Designing a minibinder against a bacterial transcription elongation factor

The target is a transcription elongation factor from Eubacteriales, and the sequence used here may cover just one domain of it.

Target sequence: MQEKVIITKSAYENLLAHLVDFEERKNNIINSYFPEYNKQRDEFEELINNYISNLDSAVKNVSFSEVSENEFPFVCLNSLVEIEDVEENEIFNYMLIEPEAVNTEHDCITILSPMGKALLCKKKGEVFAVNAPSGIYRYRVRSIKLQ

The binder is a helical miniprotein of 85 residues.

Starting sequence: MRRLSRRGARRARRELRLAKFLLAFMSPEEIAIFIASLSDEEAEEYLEALAHHGASDEYLDEVLAAFDEEGFRRLRREFEEAMRR

Backbone model:
């Protein structure tokens, strides 16, 4: 059982609304982006199911504080993620989004990109590999903040 | 392995970084849209980087197809020419 996450009431309400909405749209999302029954579809479906499972568990273990900076233990859709390229010592800030979502306040990575797929559900401090078409690159999640 | 001048080595490293950015952070459709948003000079630089340091020919064909699907026919043609050089 994960320890309780301390976030604002507004962040919790947004997260819960997202969970309900995303779970209802799951099959449409999978069919829209991966209409062919192949390995890529199976991997995406597994990623999405794991994400929903993690969110479901997390929303059951929340405490409220209006002074919270809304740090969260794993990468969610619509979260702002600080990412370190451990090989180049370079830091990026990106919001992880669904492909057709629009956000003009932040640089965005969609869940369809190699980085976006690798980022989802990664934990704060975790070093992870991105299997890009050009090679395997290593990054670290430095911070995750709910909006 | 070809030996490169100091200037050639710096250009190759920059092209590798540009290609890595595109391929790690974007899907083929996103690459097409991103490159279409750039100035002609910047677009050419990214297309050359992708053609020289991208991925398998099969994956680059997916990017080519994405230019067609988005209607960026000039960029598709330009990328195809870069792939042949």
């Amino acid at each position: 059982m994960q320890e309780k996450v301390i976030i604002t009431k507004s962040a919790y309400e947004n997260l819960l609304a997202h969970l309900v909405d995303f779970e209802e749209r799951k099959n449409n999302i999978i069919n829209s982006y991966f209409p062919e029954y192949n390995k890529q579809r199976d991997e995406f479906e597994e990623l999405i199911n794991n994400y929903i499972s993690n969110l479901d568990s997390a929303v059951k273990n929340v405490s409220f504080s209006e002074v919270s900076e809304n740090e969260f233990p794993f990468v969610c859709l619509n979260s702002l993620v600080e990412i370190e390229d451990v090989e180049e010592n370079e830091i990026f800030n990106y919001m992880l989004i669904e492909p057709e979502a629009v956000n003009t306040e932040h640089d965005c990575i969609t869940i369809l990109s190699p980085m976006g797929k690798a980022l989802l559900c990664k934990k704060k401090g975790e070093v992870f590999a991105v299997n890009a078409p050009s090679g395997i690159y290593r990054y670290r999640v430095r911070s995750i903040k709910l909006q | 392995m070809r030996r490169l001048s100091r200037r050639g080595a710096r250009r190759a490293r920059r092209e590798l970084r540009l290609a890595k950015f595109l391929l790690a952070f974007m899907s083929p459709e996103e690459i097409a849209i991103f490159i279409a948003s750039l100035s002609d000079e910047e677009a050419e630089e990214y297309l050359e980087a992708l053609a020289h340091h991208g991925a398998s020919d099969e994956y680059l064909d997916e990017v080519l197809a994405a230019f067609d699907e988005e209607g960026f026919r000039r960029l598709r043609r330009e990328f195809e020419e870069a792939m042949r050089r």

The site on the target is built mostly from strands and loops. Its strands supply the aromatic and hydrophobic residues Phe92, Tyr94, Ile109, Tyr137 and Tyr139, along with the polar Asp85 and Thr110, while Pro114 and Met115 sit in a helical segment. Its loops contribute the acidic Glu87 and Glu88, as well as Leu112, Ser113, Pro133 and Ser134.

All structures and binding effects described here are computed, and none has been measured. Each variant makes one substitution in the current lead, meaning the best design so far, and is compared with it.

1. What happens on changing glutamate 30 to tyrosine, in the binder's second helix? Result: computed binding goes down, and Glu30 stays. The glutamate lies against the target's Thr110 and forms a hydrogen bond with it. Tyrosine cannot be placed reliably in the model, so its contacts are unknown. A bulky, rigid ring may suit this spot less well than a slender, flexible polar side chain.

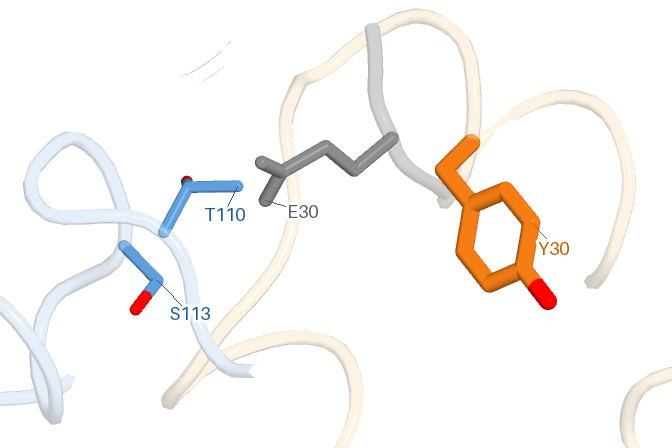
Glutamate 30 to tyrosine is overlaid on the earlier design's pose, with the old side chain in gray, the new one in orange and the target's Thr110 and Ser113 in blue. Each close-up shows one of several predicted models, with close polar atoms joined by dashes; the text goes by what most predictions agree on, which may be fewer bonds.

2. How does the design respond to changing leucine 16 to tyrosine, in its first helix? Result: computed binding goes up, and this variant becomes the current lead. Leu16 has no consistent contact with the target, whereas Tyr16 rests against the target's Tyr137. Elsewhere, the binder's Lys20 gains a salt bridge to the target's Glu87, and its Phe25 gains contact with the target's Tyr139. The longer aromatic side chain probably spans a gap that leucine leaves open, and it may help settle the whole helix.

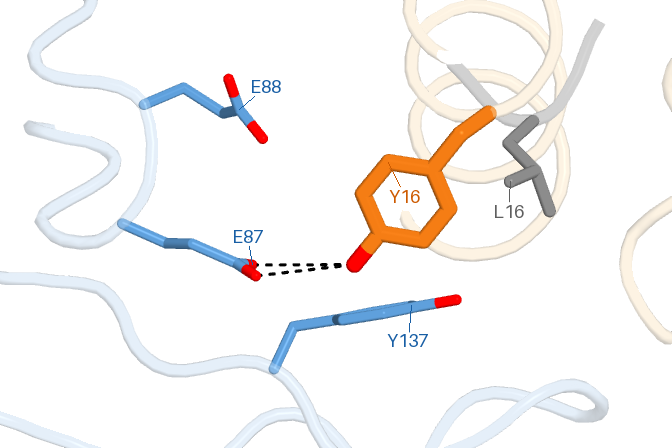
Leucine 16 to tyrosine is shown with the target's Glu87, Glu88 and Tyr137.

3. Farther along that helix, what is the effect of changing phenylalanine 25 to leucine? Result: computed binding goes down sharply, so Phe25 is kept. Its ring nestles among the target's Phe92, Tyr94, Ile109, Met115 and Tyr139, while the leucine variant has no dependable bound arrangement. Leucine is also hydrophobic, but it is smaller and branched. This patch, rich in aromatic rings, seems to need the broad, flat surface of phenylalanine.

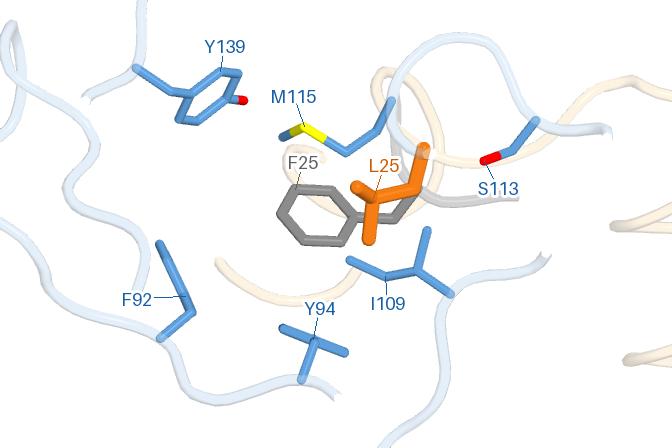
Phenylalanine 25 to leucine appears among the target's Phe92, Tyr94, Ile109, Met115 and Tyr139.

4. In a binder loop, what comes of changing histidine 53 to serine? Result: computed binding goes up, and Ser53 joins Tyr16 in the current lead. Both histidine and serine only graze the target's Ser134, so the contacts do not explain the gain. One possibility is that a small polar residue sits more comfortably in this loop.

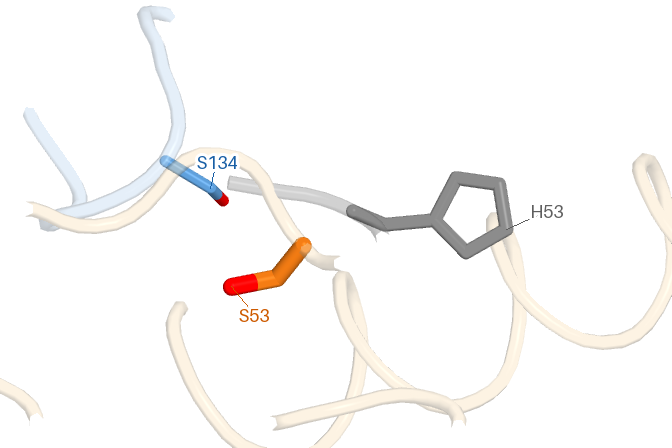
Histidine 53 to serine is drawn beside the target's Ser134.

5. Back in the second helix, what does changing glutamate 30 to proline do? Result: computed binding goes down a long way, and the current lead stands. Glu30 touches and hydrogen-bonds to the target's Thr110, but the proline variant's placement is uncertain. Proline restricts the backbone and lacks the amide hydrogen used in helical hydrogen bonds, so it may distort the helix as well as remove a polar side chain.

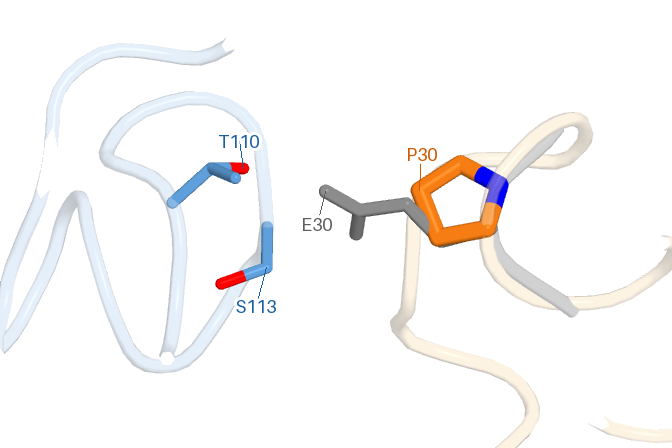
Glutamate 30 to proline is laid onto the earlier design's pose near the target's Thr110 and Ser113.

6. What follows from changing lysine 20 to isoleucine, in the binder's first helix? Result: computed binding goes down steeply, and Lys20 remains. The lysine forms salt bridges with the target's Asp85 and Glu87 and leans on its Tyr137. No trustworthy pose emerges with isoleucine. Lysine combines a long hydrocarbon stem, suited to lying on a ring, with a positive tip, suited to acids. Isoleucine offers only hydrocarbon, which probably leaves the two acids without a partner.

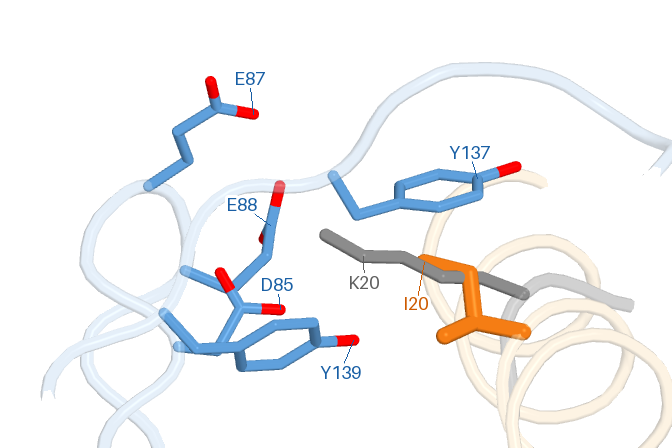
Lysine 20 to isoleucine is shown with the target's Asp85, Glu87, Glu88, Tyr137 and Tyr139.

7. How does changing alanine 55 to leucine, in a binder loop, turn out? Result: the substitution sends computed binding far down and is dropped. Ala55 sits against the target's Pro133, and the model cannot settle on a position for leucine. A methyl group may already fill the available space, in which case a larger side chain would push the two surfaces apart.

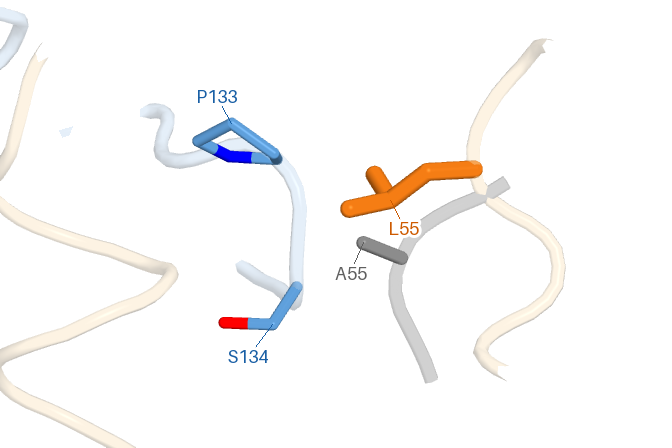
Alanine 55 to leucine is superimposed on the earlier design's pose beside the target's Pro133 and Ser134.

8. What about reversing a charge in the binder's second helix, by changing glutamate 29 to arginine? Result: computed binding is about the same, and the current lead keeps Glu29. The glutamate has no lasting contact with the target, while Arg29 forms a salt bridge with the target's Glu100. The binder's Ser27 also comes to rest on the target's Leu112. Added contacts need not bring a net gain, perhaps here because pairing two charges barely repays the cost of drawing them away from water.

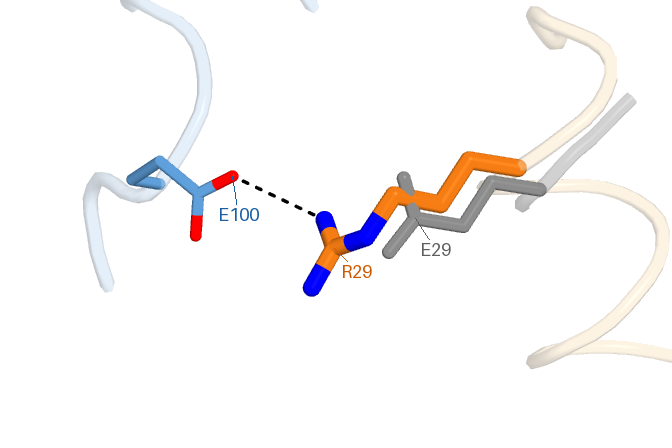
Glutamate 29 to arginine appears with the target's Glu100.

9. In the binder's first helix, what happens on changing arginine 13 to histidine? Result: there is little change in computed binding, and Arg13 is retained. Its salt bridge with the target's Glu88 gives way to a hydrogen bond from histidine to the same residue. Either kind of polar partner appears to serve this acid.

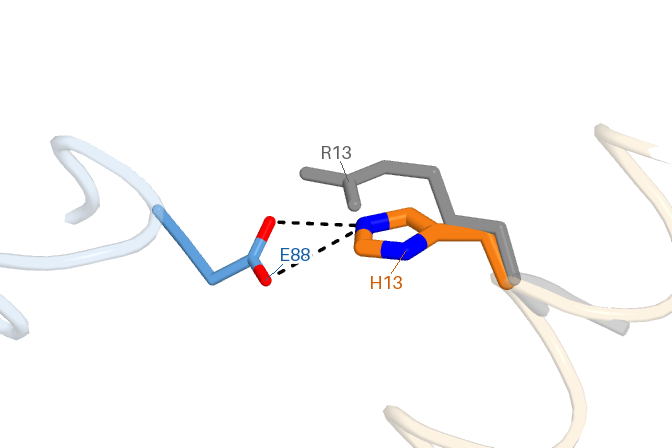
Arginine 13 to histidine is drawn next to the target's Glu88.

10. How does the binder fare after changing lysine 20 to tyrosine? Result: computed binding goes down heavily, and the variant is set aside. Lys20 links the target's Asp85 and Glu87 while touching Tyr137, but the tyrosine variant is modelled with too little certainty to assign contacts. Although tyrosine is long and can donate a hydrogen bond, its neutral hydroxyl is probably a poor substitute for a positive charge between two acids.

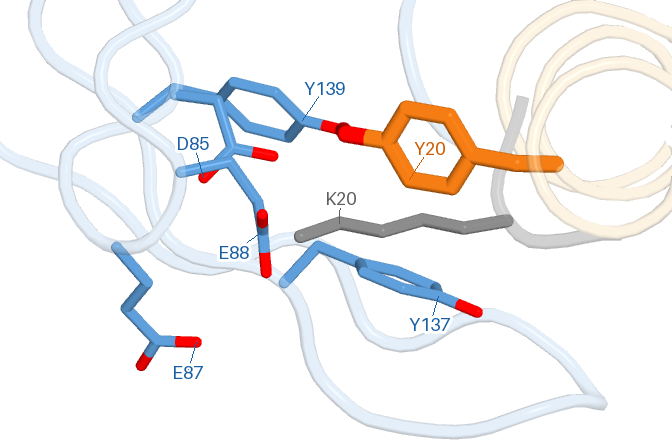
Lysine 20 to tyrosine is seen with the target's Asp85, Glu87, Glu88, Tyr137 and Tyr139.

11. Near the end of the binder's first helix, what is the effect of changing alanine 24 to lysine? Result: Ala24 stays, because computed binding goes down by a wide margin. The alanine's backbone forms a hydrogen bond with the backbone of the target's Met115, and the lysine variant finds no reliable fit. Lysine has the same backbone groups, so the likely difficulty is space: where two main chains come this close, a long, charged side chain may have nowhere to go.

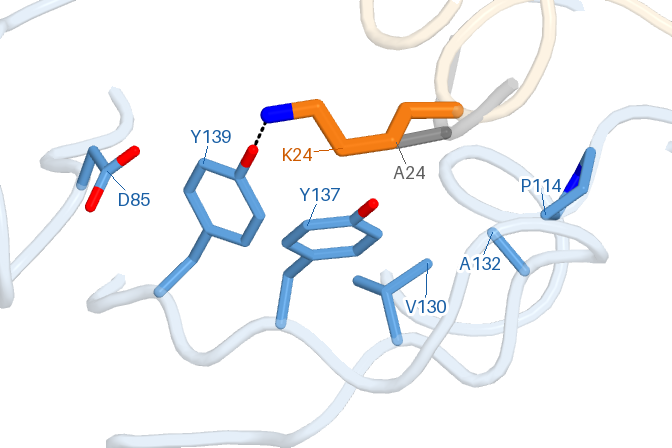
Alanine 24 to lysine is shown among the target's Asp85, Pro114, Val130, Ala132, Tyr137 and Tyr139.

12. What does changing lysine 20 to histidine do to the design? Result: computed binding goes down greatly, leaving the current lead as it is. In place of lysine's contacts with the target's Asp85, Glu87 and Tyr137, the model offers no well-defined arrangement. Histidine is shorter and mostly uncharged at neutral pH, so it probably cannot engage both acids. A residue tolerated at binder position 13 can thus be costly two helical turns away.

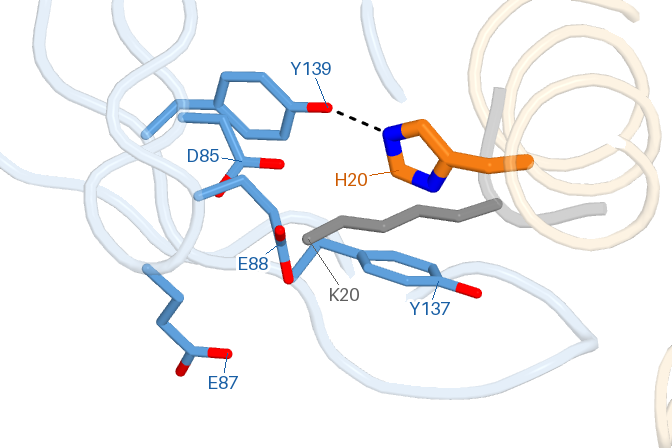
Lysine 20 to histidine appears beside the target's Asp85, Glu87, Glu88, Tyr137 and Tyr139.

13. In the binder's fourth helix, what comes of changing tyrosine 59 to methionine? Result: computed binding goes down sharply, and Tyr59 is kept. Both side chains lie against the target's Pro133, but with methionine the binder's Leu23 loses touch with the target's Ser134. That modest shift hardly explains so large a drop. Aromatic rings often stack well on proline, and this one may also brace nearby parts of the binder in a way flexible methionine cannot.

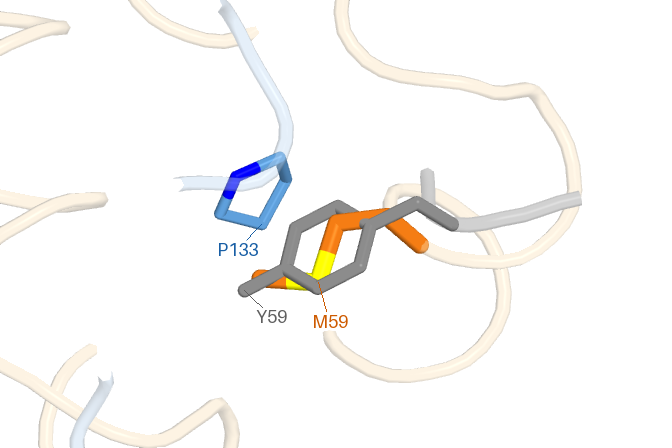
Tyrosine 59 to methionine is drawn with the target's Pro133.

14. In the loop between the binder's first two helices, what follows from changing serine 27 to threonine? Result: computed binding goes up, and Thr27 is carried forward with Tyr16 and Ser53. Serine only brushes the target's Ser113, whereas threonine fits against both Leu112 and Ser113. The binder's Glu30 no longer presses against the target's Thr110, though their hydrogen bond survives. Threonine's extra methyl group plausibly fills a small gap while preserving the hydroxyl.

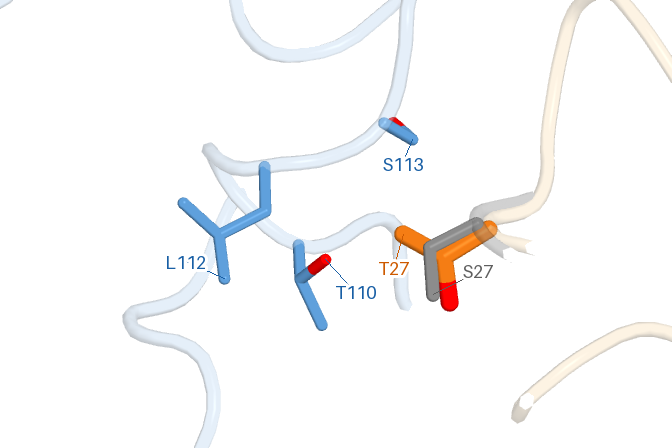
Serine 27 to threonine is shown near the target's Thr110, Leu112 and Ser113.

15. How does this new lead respond to changing lysine 20 to valine? Result: computed binding goes far down, and the substitution is not adopted. Valine still touches the target's Tyr137, but the salt bridges to Asp85 and Glu87 are gone. The binder's Tyr16 also loses the hydrogen bond and close contact it now has with the target's Glu87, and the binder's Arg17 loses a salt bridge with Glu88. This suggests that Lys20 helps organize a wider polar network.

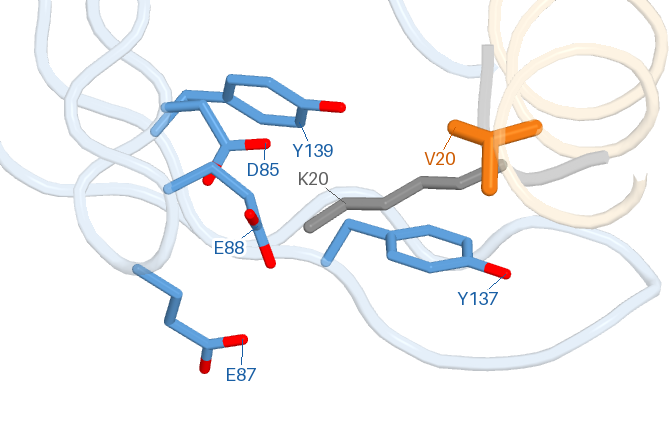
Lysine 20 to valine is seen alongside the target's Asp85, Glu87, Glu88, Tyr137 and Tyr139.

16. With Thr27 now in the binder, what is the effect of changing lysine 20 to isoleucine? Result: as in variant 6, computed binding goes down steeply and Lys20 stays. This time isoleucine can be placed, resting on the target's Tyr137 with neither of lysine's salt bridges. The binder's Tyr16 loses its hydrogen bond and packing with the target's Glu87, and its Phe25 parts from the target's Phe92. Hydrophobic contact alone seems unable to replace lysine's reach and charge.

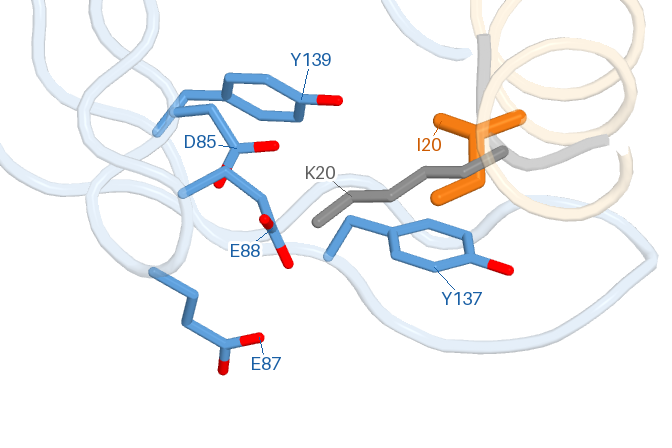
Lysine 20 to isoleucine is drawn among the target's Asp85, Glu87, Glu88, Tyr137 and Tyr139.

17. In the binder's second helix, what happens on changing glutamate 30 to glutamine? Result: computed binding holds roughly level, and the current lead keeps Glu30. The hydrogen bond to the target's Thr110 gives way to a glancing contact, and the binder's Thr27 no longer rests on the target's Ser113. Neither the charge nor that hydrogen bond therefore appears essential. Since glutamine closely matches glutamate in shape, the losses with tyrosine and proline more likely reflect bulk and backbone strain.

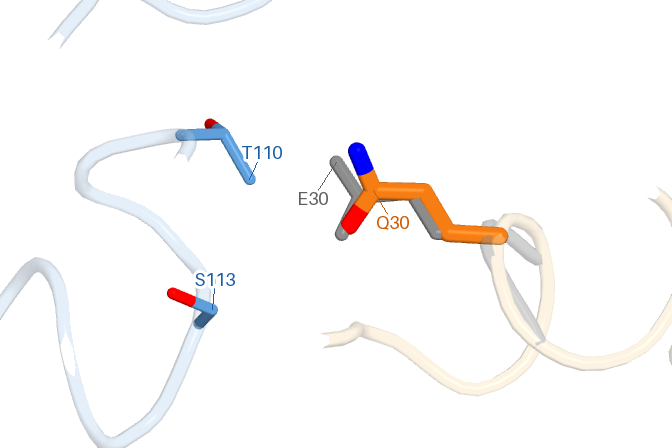
Glutamate 30 to glutamine appears with the target's Thr110 and Ser113.

The best design overall is variant 14, which combines leucine 16 to tyrosine, histidine 53 to serine and serine 27 to threonine. Its computed binding is far above that of the starting design, and its interface is predicted with confidence.

Final sequence: MRRLSRRGARRARREYRLAKFLLAFMTPEEIAIFIASLSDEEAEEYLEALAHSGASDEYLDEVLAAFDEEGFRRLRREFEEAMRR

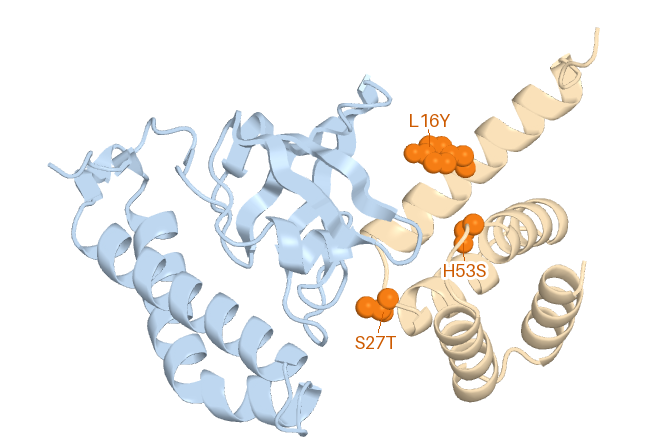
The whole final complex is shown with the target in pale blue, the binder in pale orange and the side chains that differ from the start as orange spheres.

The predictions favor a binder whose first helix serves both the acidic and the hydrophobic parts of the site. On the acidic side, they call for lysine at position 20 to bridge the target's Asp85 and Glu87, supported by tyrosine at 16 against the target's Glu87 and Tyr137. The binder's Arg13 and Arg17 pair with the target's Glu88, and histidine is acceptable at 13. On the hydrophobic side, they favor phenylalanine at 25 for the aromatic cluster and a small alanine at 24, where the backbones meet.

Beyond that helix, the predictions prefer threonine at binder position 27, a flexible polar glutamate or glutamine at 30, and serine over histidine at 53. Around the target's Pro133, which the binder's Leu23 also touches, they favor a small alanine at 55 and an aromatic tyrosine at 59. They argue against removing the long, positive side chain at 20, giving up the rings at 25 or 59, enlarging the alanines at 24 or 55, and placing tyrosine or proline at 30.